# Fitting a helical minibinder to the strands of Pep1

The binder covered a surface of the bacterial protein Pep1 built mainly from β-strands, where aliphatic and aromatic side chains lay among charged ones. The binder itself had 63 residues and three helices.

Target sequence: MNRRTKLLAALSGAALAVSAAYAQDPKDVPQKTGVTPNDLVVRGVDGAENLEFIVIDVKYEPGGINRRHYHPAAVTFYVLSGTPVFQEEGKEPVTLKPGDSLLVPAGTTHSHWNPSRTQGVRWLEFIVAERGKGKSIRKP

Starting binder: MLKVLELTEKEIKKFKKISKKLNDKDLESIKEMGKKALKIMGVSEERADKFMEEFIEQFKKYQ

Here is the predicted structure of the unmutated complex.
């Protein structure tokens, strides 16, 4: 038995198909839905020119989600509107509100989503990274 | 003089849009978060503070 489908089916029948769609098969489950990132600033840092300072304005539609990923650099989040949920892998989800901030250490696998059916979420992300290393990395 | 704040016209447009929604508490929180991020990457406290103060002044400029 060497097919991916059979491997996934070994976990459970109907639940396997759903699990495979969300966890293991990118064709069936997009990493992001309802998420619009918009780079606000990307600049070098005086006196530390190997570093870049990055600010991203991120909007989540109702139900928007960014599934498991990590960053090679620490990321700081600051909530402007809505009530996003953040979850570090292996931990309980945390609900944030406007004015709340969160620092995610480098290499920490996490996800975040907007559970509201009616209200959007908007937040800022702040990253200081070595040049070219500021982008998030997906974790299937 | 810190050079982080030489924004392009496109960046200024985006910056103006978000700046009008930030109050003084937001700006202080943003300053502290940016300083923390810089210090994690080895930037000195003094340099991080100066960098972020000038960054915050750009938000204030467009409010």
């Amino acid at each position: 038995m060497n097919r991916r489908t059979k491997l996934l089916a070994a976990l459970s029948g109907a639940a396997l198909a759903v699990s495979a769609a969300y966890a293991q098969d990118p064709k069936d489950v997009p990493q992001k839905t309802g998420v619009t990132p918009n780079d606000l600033v990307v600049r070098g840092v005086d006196g530390a020119e190997n570093l870049e300072f990055i600010v991203i304005d991120v909007k989540y539609e109702p139900g928007g989600i960014n599934r498991r990923h990590y960053h090679p650099a620490a990321v700081t989040f600051y909530v402007l509107s809505g009530t996003p949920v953040f979850q570090e892998e292996g931990k309980e989800p945390v609900t944030l509100k406007p004015g709340d901030s969160l620092l995610v250490p480098a290499g920490t696998t996490h996800s975040h989503w907007n559970p509201s059916r009616t209200q959007g979420v908007r937040w800022l992300e702040f990253i200081v990274a070595e040049r070219g290393k500021g982008k998030s990395i997906r974790k299937p | 003089m810190l050079k982080v704040l030489e924004l392009t016209e496109k960046e200024i447009k985006k910056f103006k849009k978000i700046s009008k929604k930030l109050n003084d508490k937001d700006l202080e929180s943003i300053k502290e978060m940016g300083k923390k991020a810089l210090k994690i990457m080895g930037v000195s406290e003094e340099r991080a503070d100066k960098f972020m103060e000038e960054f915050i002044e750009q938000f204030k400029k467009y409010q």

Nothing was measured in a laboratory: all structures and outcomes came from computation. Each candidate was made from, and compared with, the parent sequence, meaning the best design so far. Residues belong to the binder unless attributed to the target, Pep1.

## 1. I18→R and F51→M

I18 in helix 1 rested against target L40 and L80, and F51 in helix 3 against target V45 and F53. Predicted binding was greatly reduced, and the starting design was retained. No reliable binding arrangement emerged. Placing a charge among leucines may have been costly, although neither mutation was tested alone.

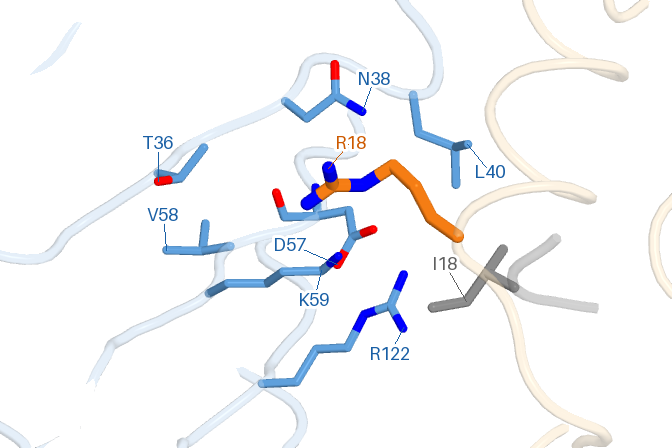
I18→R, overlaid on the parent's pose near target L40, D57 and R122, with the old side chain gray, the new one orange and target residues blue. Throughout, dashed lines are the polar contacts of just the one model drawn; the text follows the consensus of the predictions, so the two can differ.

## 2. K17→E, K21→M, S29→N and F51→M

K17 had no regular partner, K21 grazed target R122, S29 touched target Y78, and F51 lay on target V45 and F53. Predicted binding was improved, and this candidate became the parent sequence.

E17 formed salt bridges with target K59 and R122, despite the like charge of nearby target D57. M21 met target L80 and R122, N29 hydrogen-bonded to target Y78, and M51 kept target V45. Replacing two lysines near a basic patch plausibly helped. The tolerance of M51 here also pointed to R18 as the earlier problem.

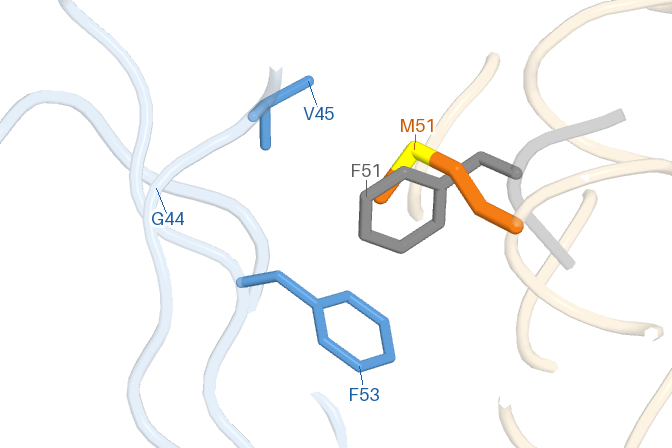
F51→M beside target G44, V45 and F53.

## 3. L2→E, N29→L, M33→F and M41→G

L2 made no lasting contact, and N29 hydrogen-bonded to target Y78. M33 covered target T76, Y78 and F126, while M41 met target L51 and V128. The set was predicted to impair binding and was dropped.

L29 lost the hydrogen bond, F33 touched target T76 and S101 but neither aromatic ring, and G41 offered almost no contact. E2 also approached the negative target D46. Any of these could have contributed.

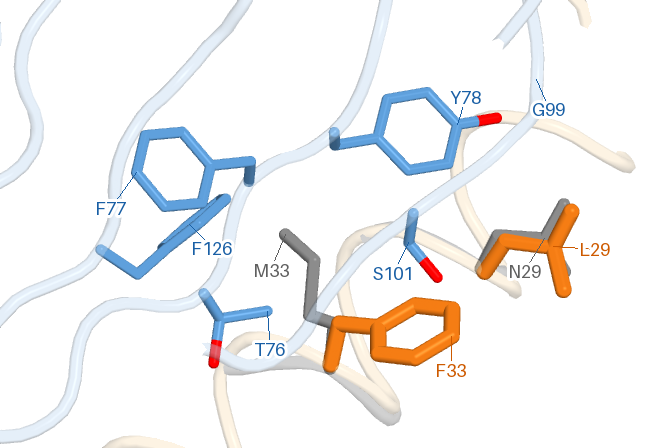
M33→F and N29→L with target T76, Y78, S101 and F126.

## 4. K14→L, D26→F, M52→F and F55→L

K14 touched target L40 and paired with target D57, and D26 hydrogen-bonded to target Y78. M52 met target F53, while F55 spanned target V41, F53, V55 and F126. Predicted binding was much weaker, so the parent sequence stood. The binder could not be placed with confidence. Losing the D26 hydrogen bond while reshaping helix 3's nonpolar face was one possible cause.

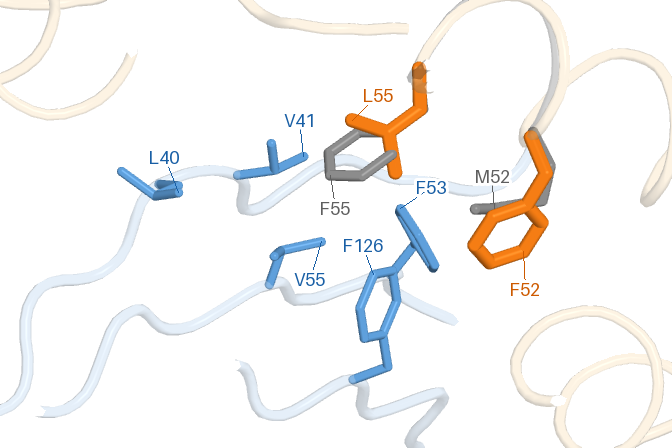
F55→L and M52→F near target V41, F53, V55 and F126.

## 5. I18→N and F55→E

I18 lay against target L40 and D57, and F55 sat among the valines and phenylalanines of Pep1. This pair was expected to reduce affinity sharply and was discarded. No dependable complex was obtained. Both mutations put polar groups against largely nonpolar surface, where shedding water would probably bring little in return.

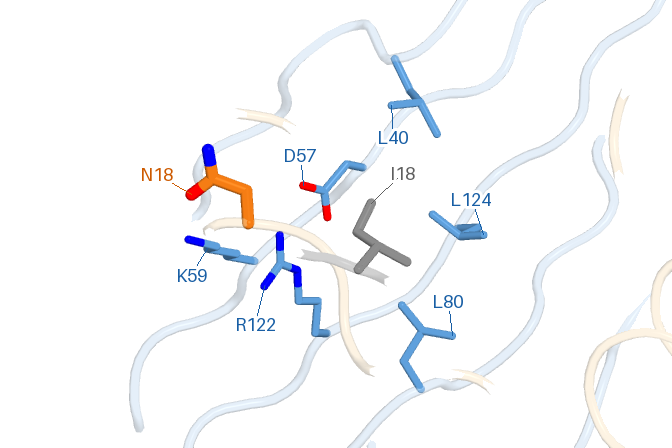
I18→N, overlaid on the parent's pose, with target L40, D57, L80 and L124.

## 6. M1→W, F15→Y, E17→H and D26→V

M1 had no consistent partner, whereas F15 touched target L40 and V41. E17 paired with target K59 and R122, and D26 bonded to target Y78. The combination was predicted to be highly deleterious and was not kept. Its contacts could not be assigned, but removing two acidic groups with polar partners offered a plausible explanation.

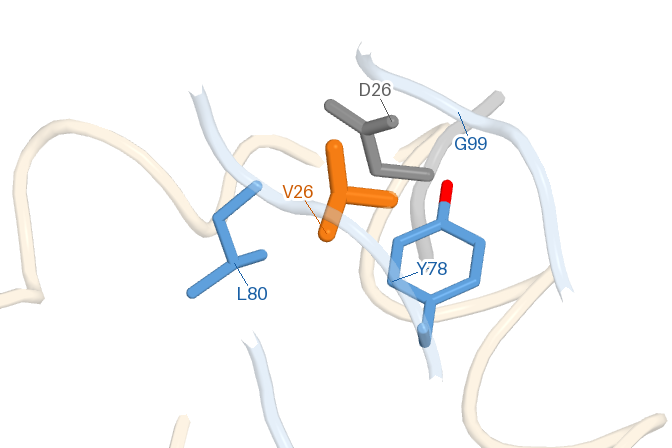
D26→V beside target Y78, L80 and G99.

## 7. K14→Q and F15→L

Both residues touched target L40; K14 also paired with target D57, and F15 reached target V41. Predicted binding was essentially unchanged, and the parent sequence stayed.

Q14 hydrogen-bonded to target D57, and both new side chains retained target L40. The salt bridge from E11 to target R43 disappeared while another formed between R47 and target D46, so gains may have offset losses.

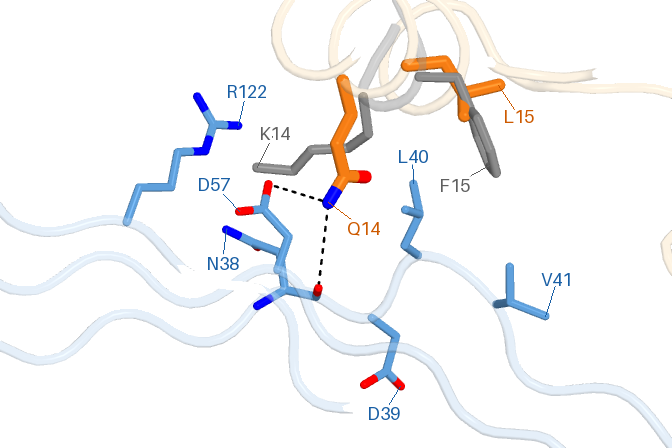
K14→Q and F15→L with target L40, V41 and D57.

## 8. K3→M and R47→N

K3 and R47 each only brushed target D46, in a loop. The mutations were predicted to be neutral and were not adopted. M3 leaned on target R43, while N47 remained marginal, suggesting that these peripheral positions contributed little.

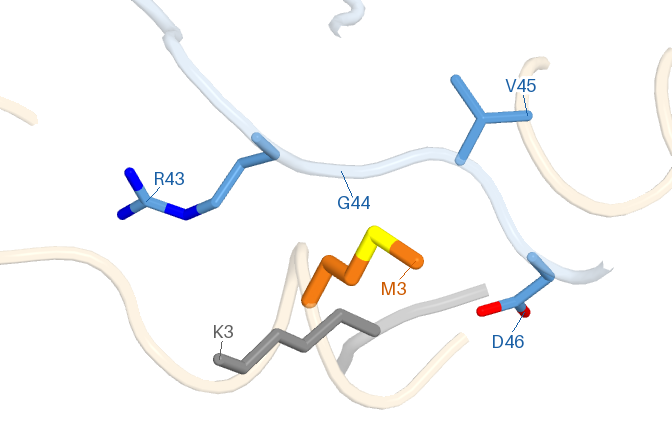
K3→M near target R43, V45 and D46.

## 9. E11→L, I18→M, G34→F and V43→W

E11 formed a salt bridge with target R43, and I18 contacted target L40 and D57. G34 had no stable target contact, and V43 skimmed target L51 and V45. Predicted binding was far weaker, and the candidate was set aside. Without a credible complex the cause remained open, although two bulky rings replacing small residues could have disrupted the helical packing.

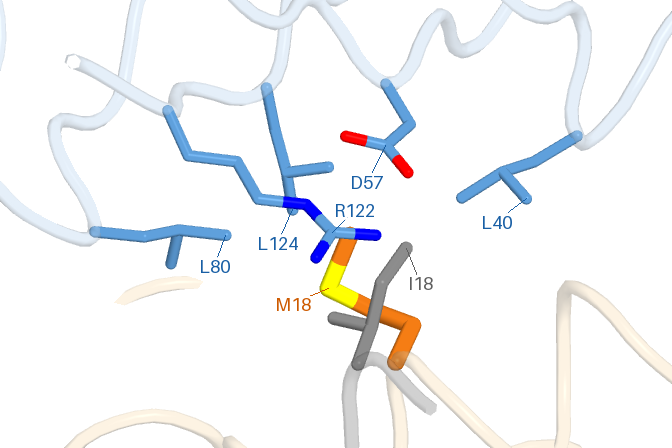
I18→M among target L40, D57, L80 and L124.

## 10. M21→E and M52→A

M21 lay against target L80 and R122, and M52 against target F53. These mutations were expected to reduce affinity, and neither was retained. E21 gained a salt bridge with target R122 but gave up target L80, while A52 lost regular contact with Pep1. The new ion pair apparently did not repay the lost nonpolar contact.

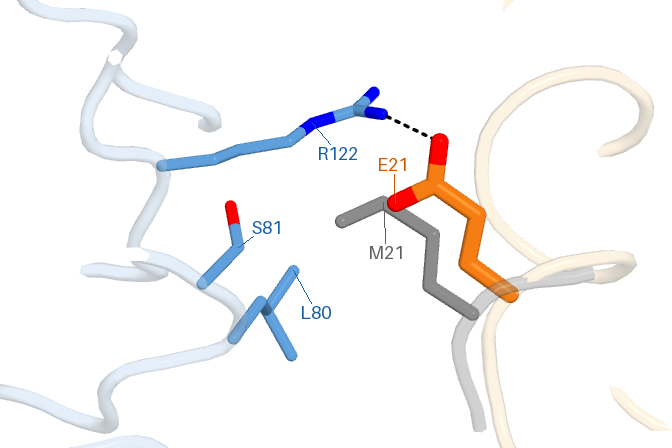
M21→E beside target L80, S81 and R122.

## 11. K14→E, M21→W, L38→Y and M52→G

K14 paired with target D57, and M21 met target L80 and R122. L38 and M52 shared target F53, with L38 also reaching target V128. The set was predicted to impair binding severely and was rejected. No trustworthy placement was found. Charge reversal near target D57, crowding by larger rings and a helix-weakening glycine were all possible causes.

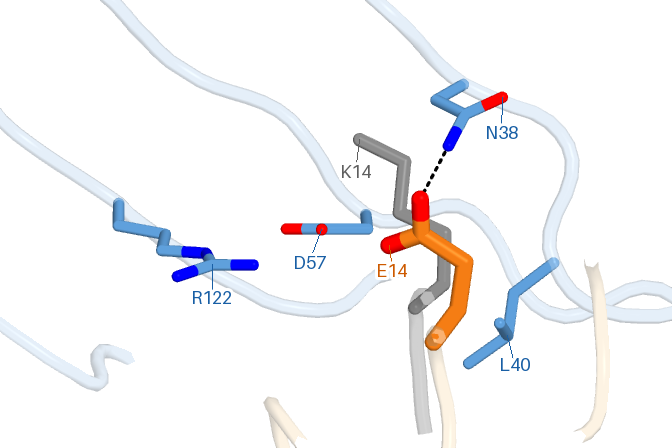
K14→E with target N38, L40, D57 and R122.

## 12. L7→F, F15→M, A37→L and F55→L

L7 grazed target R43, as A37 did target T76 and V128. F15 touched target L40 and V41, and F55 filled the patch around target F53. Predicted binding was about the same, leaving the parent sequence in place.

M15 kept only target L40, and L55 only target F53. However, F7 reached target V41, and L37 met target A74, F126, I127 and V128. Nonpolar contact gained in one place seemingly compensated for losses in another.

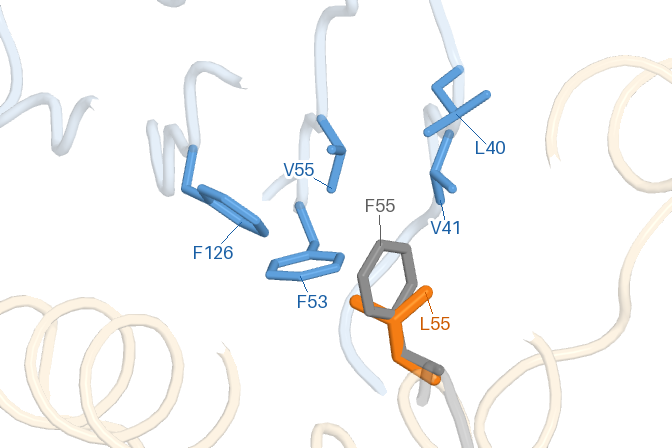
F55→L near target V41, F53, V55 and F126.

## 13. L2→Y, L22→A, A37→L and F59→Y

L2 lacked a steady partner, L22 lightly touched target L80, A37 skimmed target T76 and V128, and F59 rested on target L40. Predicted binding was reduced, and the mutations were dropped.

L37 repeated its contacts from the previous candidate, while Y2 and A22 added none. Y59 left target L40, and F55 lost target F53. Disturbed packing along helix 3 may have outweighed anything L37 supplied.

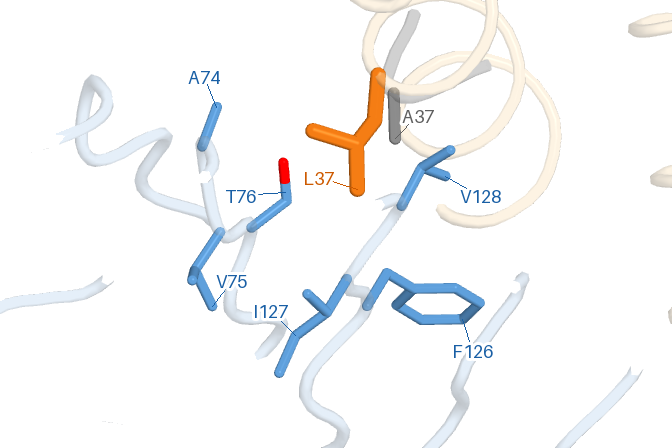
A37→L with target A74, F126, I127 and V128.

## 14. L5→M and M41→A

L5 made glancing contact with target V41 and R43, while M41 in helix 2 lay on target L51 and V128. The pair was expected to enhance affinity, and both mutations entered the parent sequence.

M5 had no persistent contact, and A41 kept only target V128, so local contacts did not explain the gain. Elsewhere, I30 reached target L124, and M33 gained target S101 and a backbone hydrogen bond to target T76. Helix 2 may have settled more closely against Pep1.

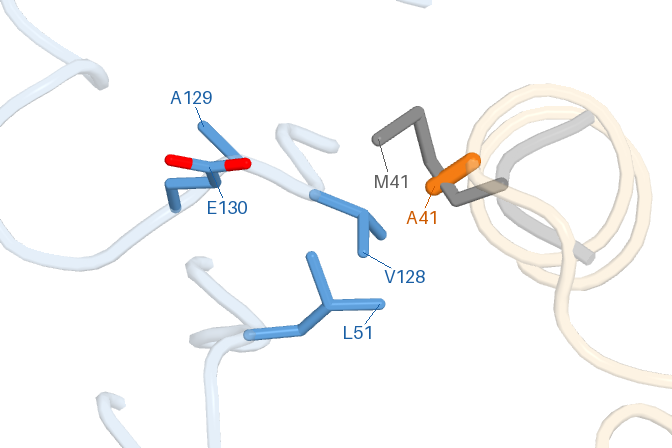
M41→A beside target L51 and V128.

## 15. K14→L, E17→D, I30→V and M33→N

K14 touched target L40, and E17 paired with target R122. I30 covered target Y78, L124 and F126, and M33 met target T76, S101 and F126. The overall effect was predicted to be neutral, and the parent sequence was kept.

The shorter D17 lost the salt bridge, and V30 retained only target Y78. In possible compensation, L14 added target N38, and N33 hydrogen-bonded to target T76 and the backbone of target F77.

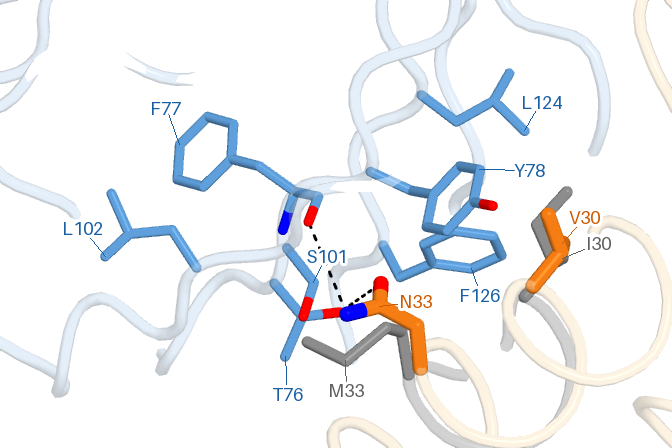
M33→N and I30→V with target T76, F77, Y78 and F126.

## 16. I30→W and V43→K

I30 nestled against target Y78, L124 and F126, while V43, in a loop, scarcely reached target V45 and L51. Predicted binding was greatly reduced, and neither mutation was kept.

The binder shifted, with W30 meeting target V55, L124 and F126, and K43 hydrogen-bonding to the backbone of target G47. The salt bridges of E11 and E17 were lost. Tryptophan was probably too large for the original fit, although its effect was not isolated.

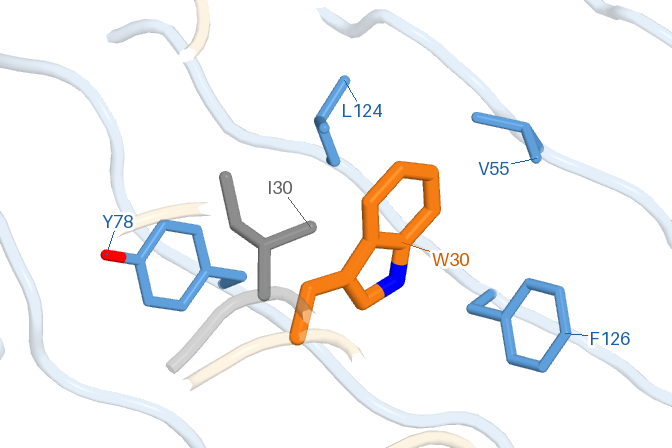
I30→W among target V55, Y78, L124 and F126.

## What Pep1 asked of a binder

The best design was candidate 14, whose predicted binding was far stronger than that of the starting binder. It carried L5→M, K17→E, K21→M, S29→N, M41→A and F51→M.

Final binder: MLKVMELTEKEIKKFKEISKMLNDKDLENIKEMGKKALKIAGVSEERADKMMEEFIEQFKKYQ

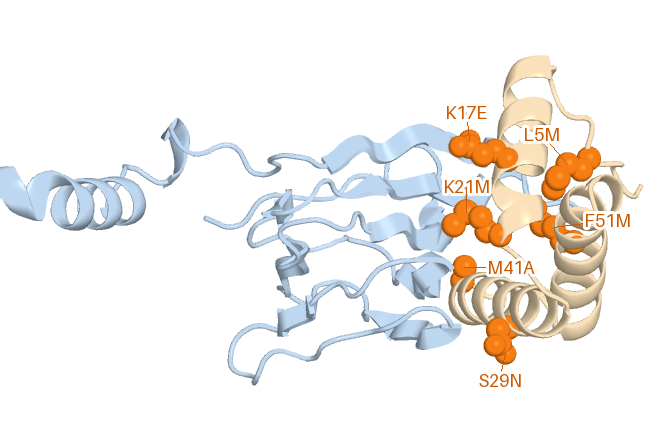
The whole final complex, with Pep1 pale blue, the binder pale orange and side chains that differ from the start as orange spheres.

The predictions favored a closely fitted nonpolar center. F15 and I18 covered target L40, M21 reached target L80, and I30 met target Y78, L124 and F126. L38, M51, M52 and F55 gathered around target F53. Other nonpolar residues were tolerated at positions 15 and 55, position 33 accepted methionine or hydrogen-bonding asparagine, and alanine sufficed at 41.

Around this center, the favored design matched polar partners: glutamates at 11 and 17 for target R43 and R122, and D26 and N29 for target Y78. Either salt bridge could be lost without a net predicted penalty when other contacts formed.

Because mutations always came in groups, individual warnings remained inferences. The predictions disfavored candidates that replaced I18 or M52, made D26 nonpolar, put a charge at 55, or introduced bulky rings at 30, 33, 34 or 38.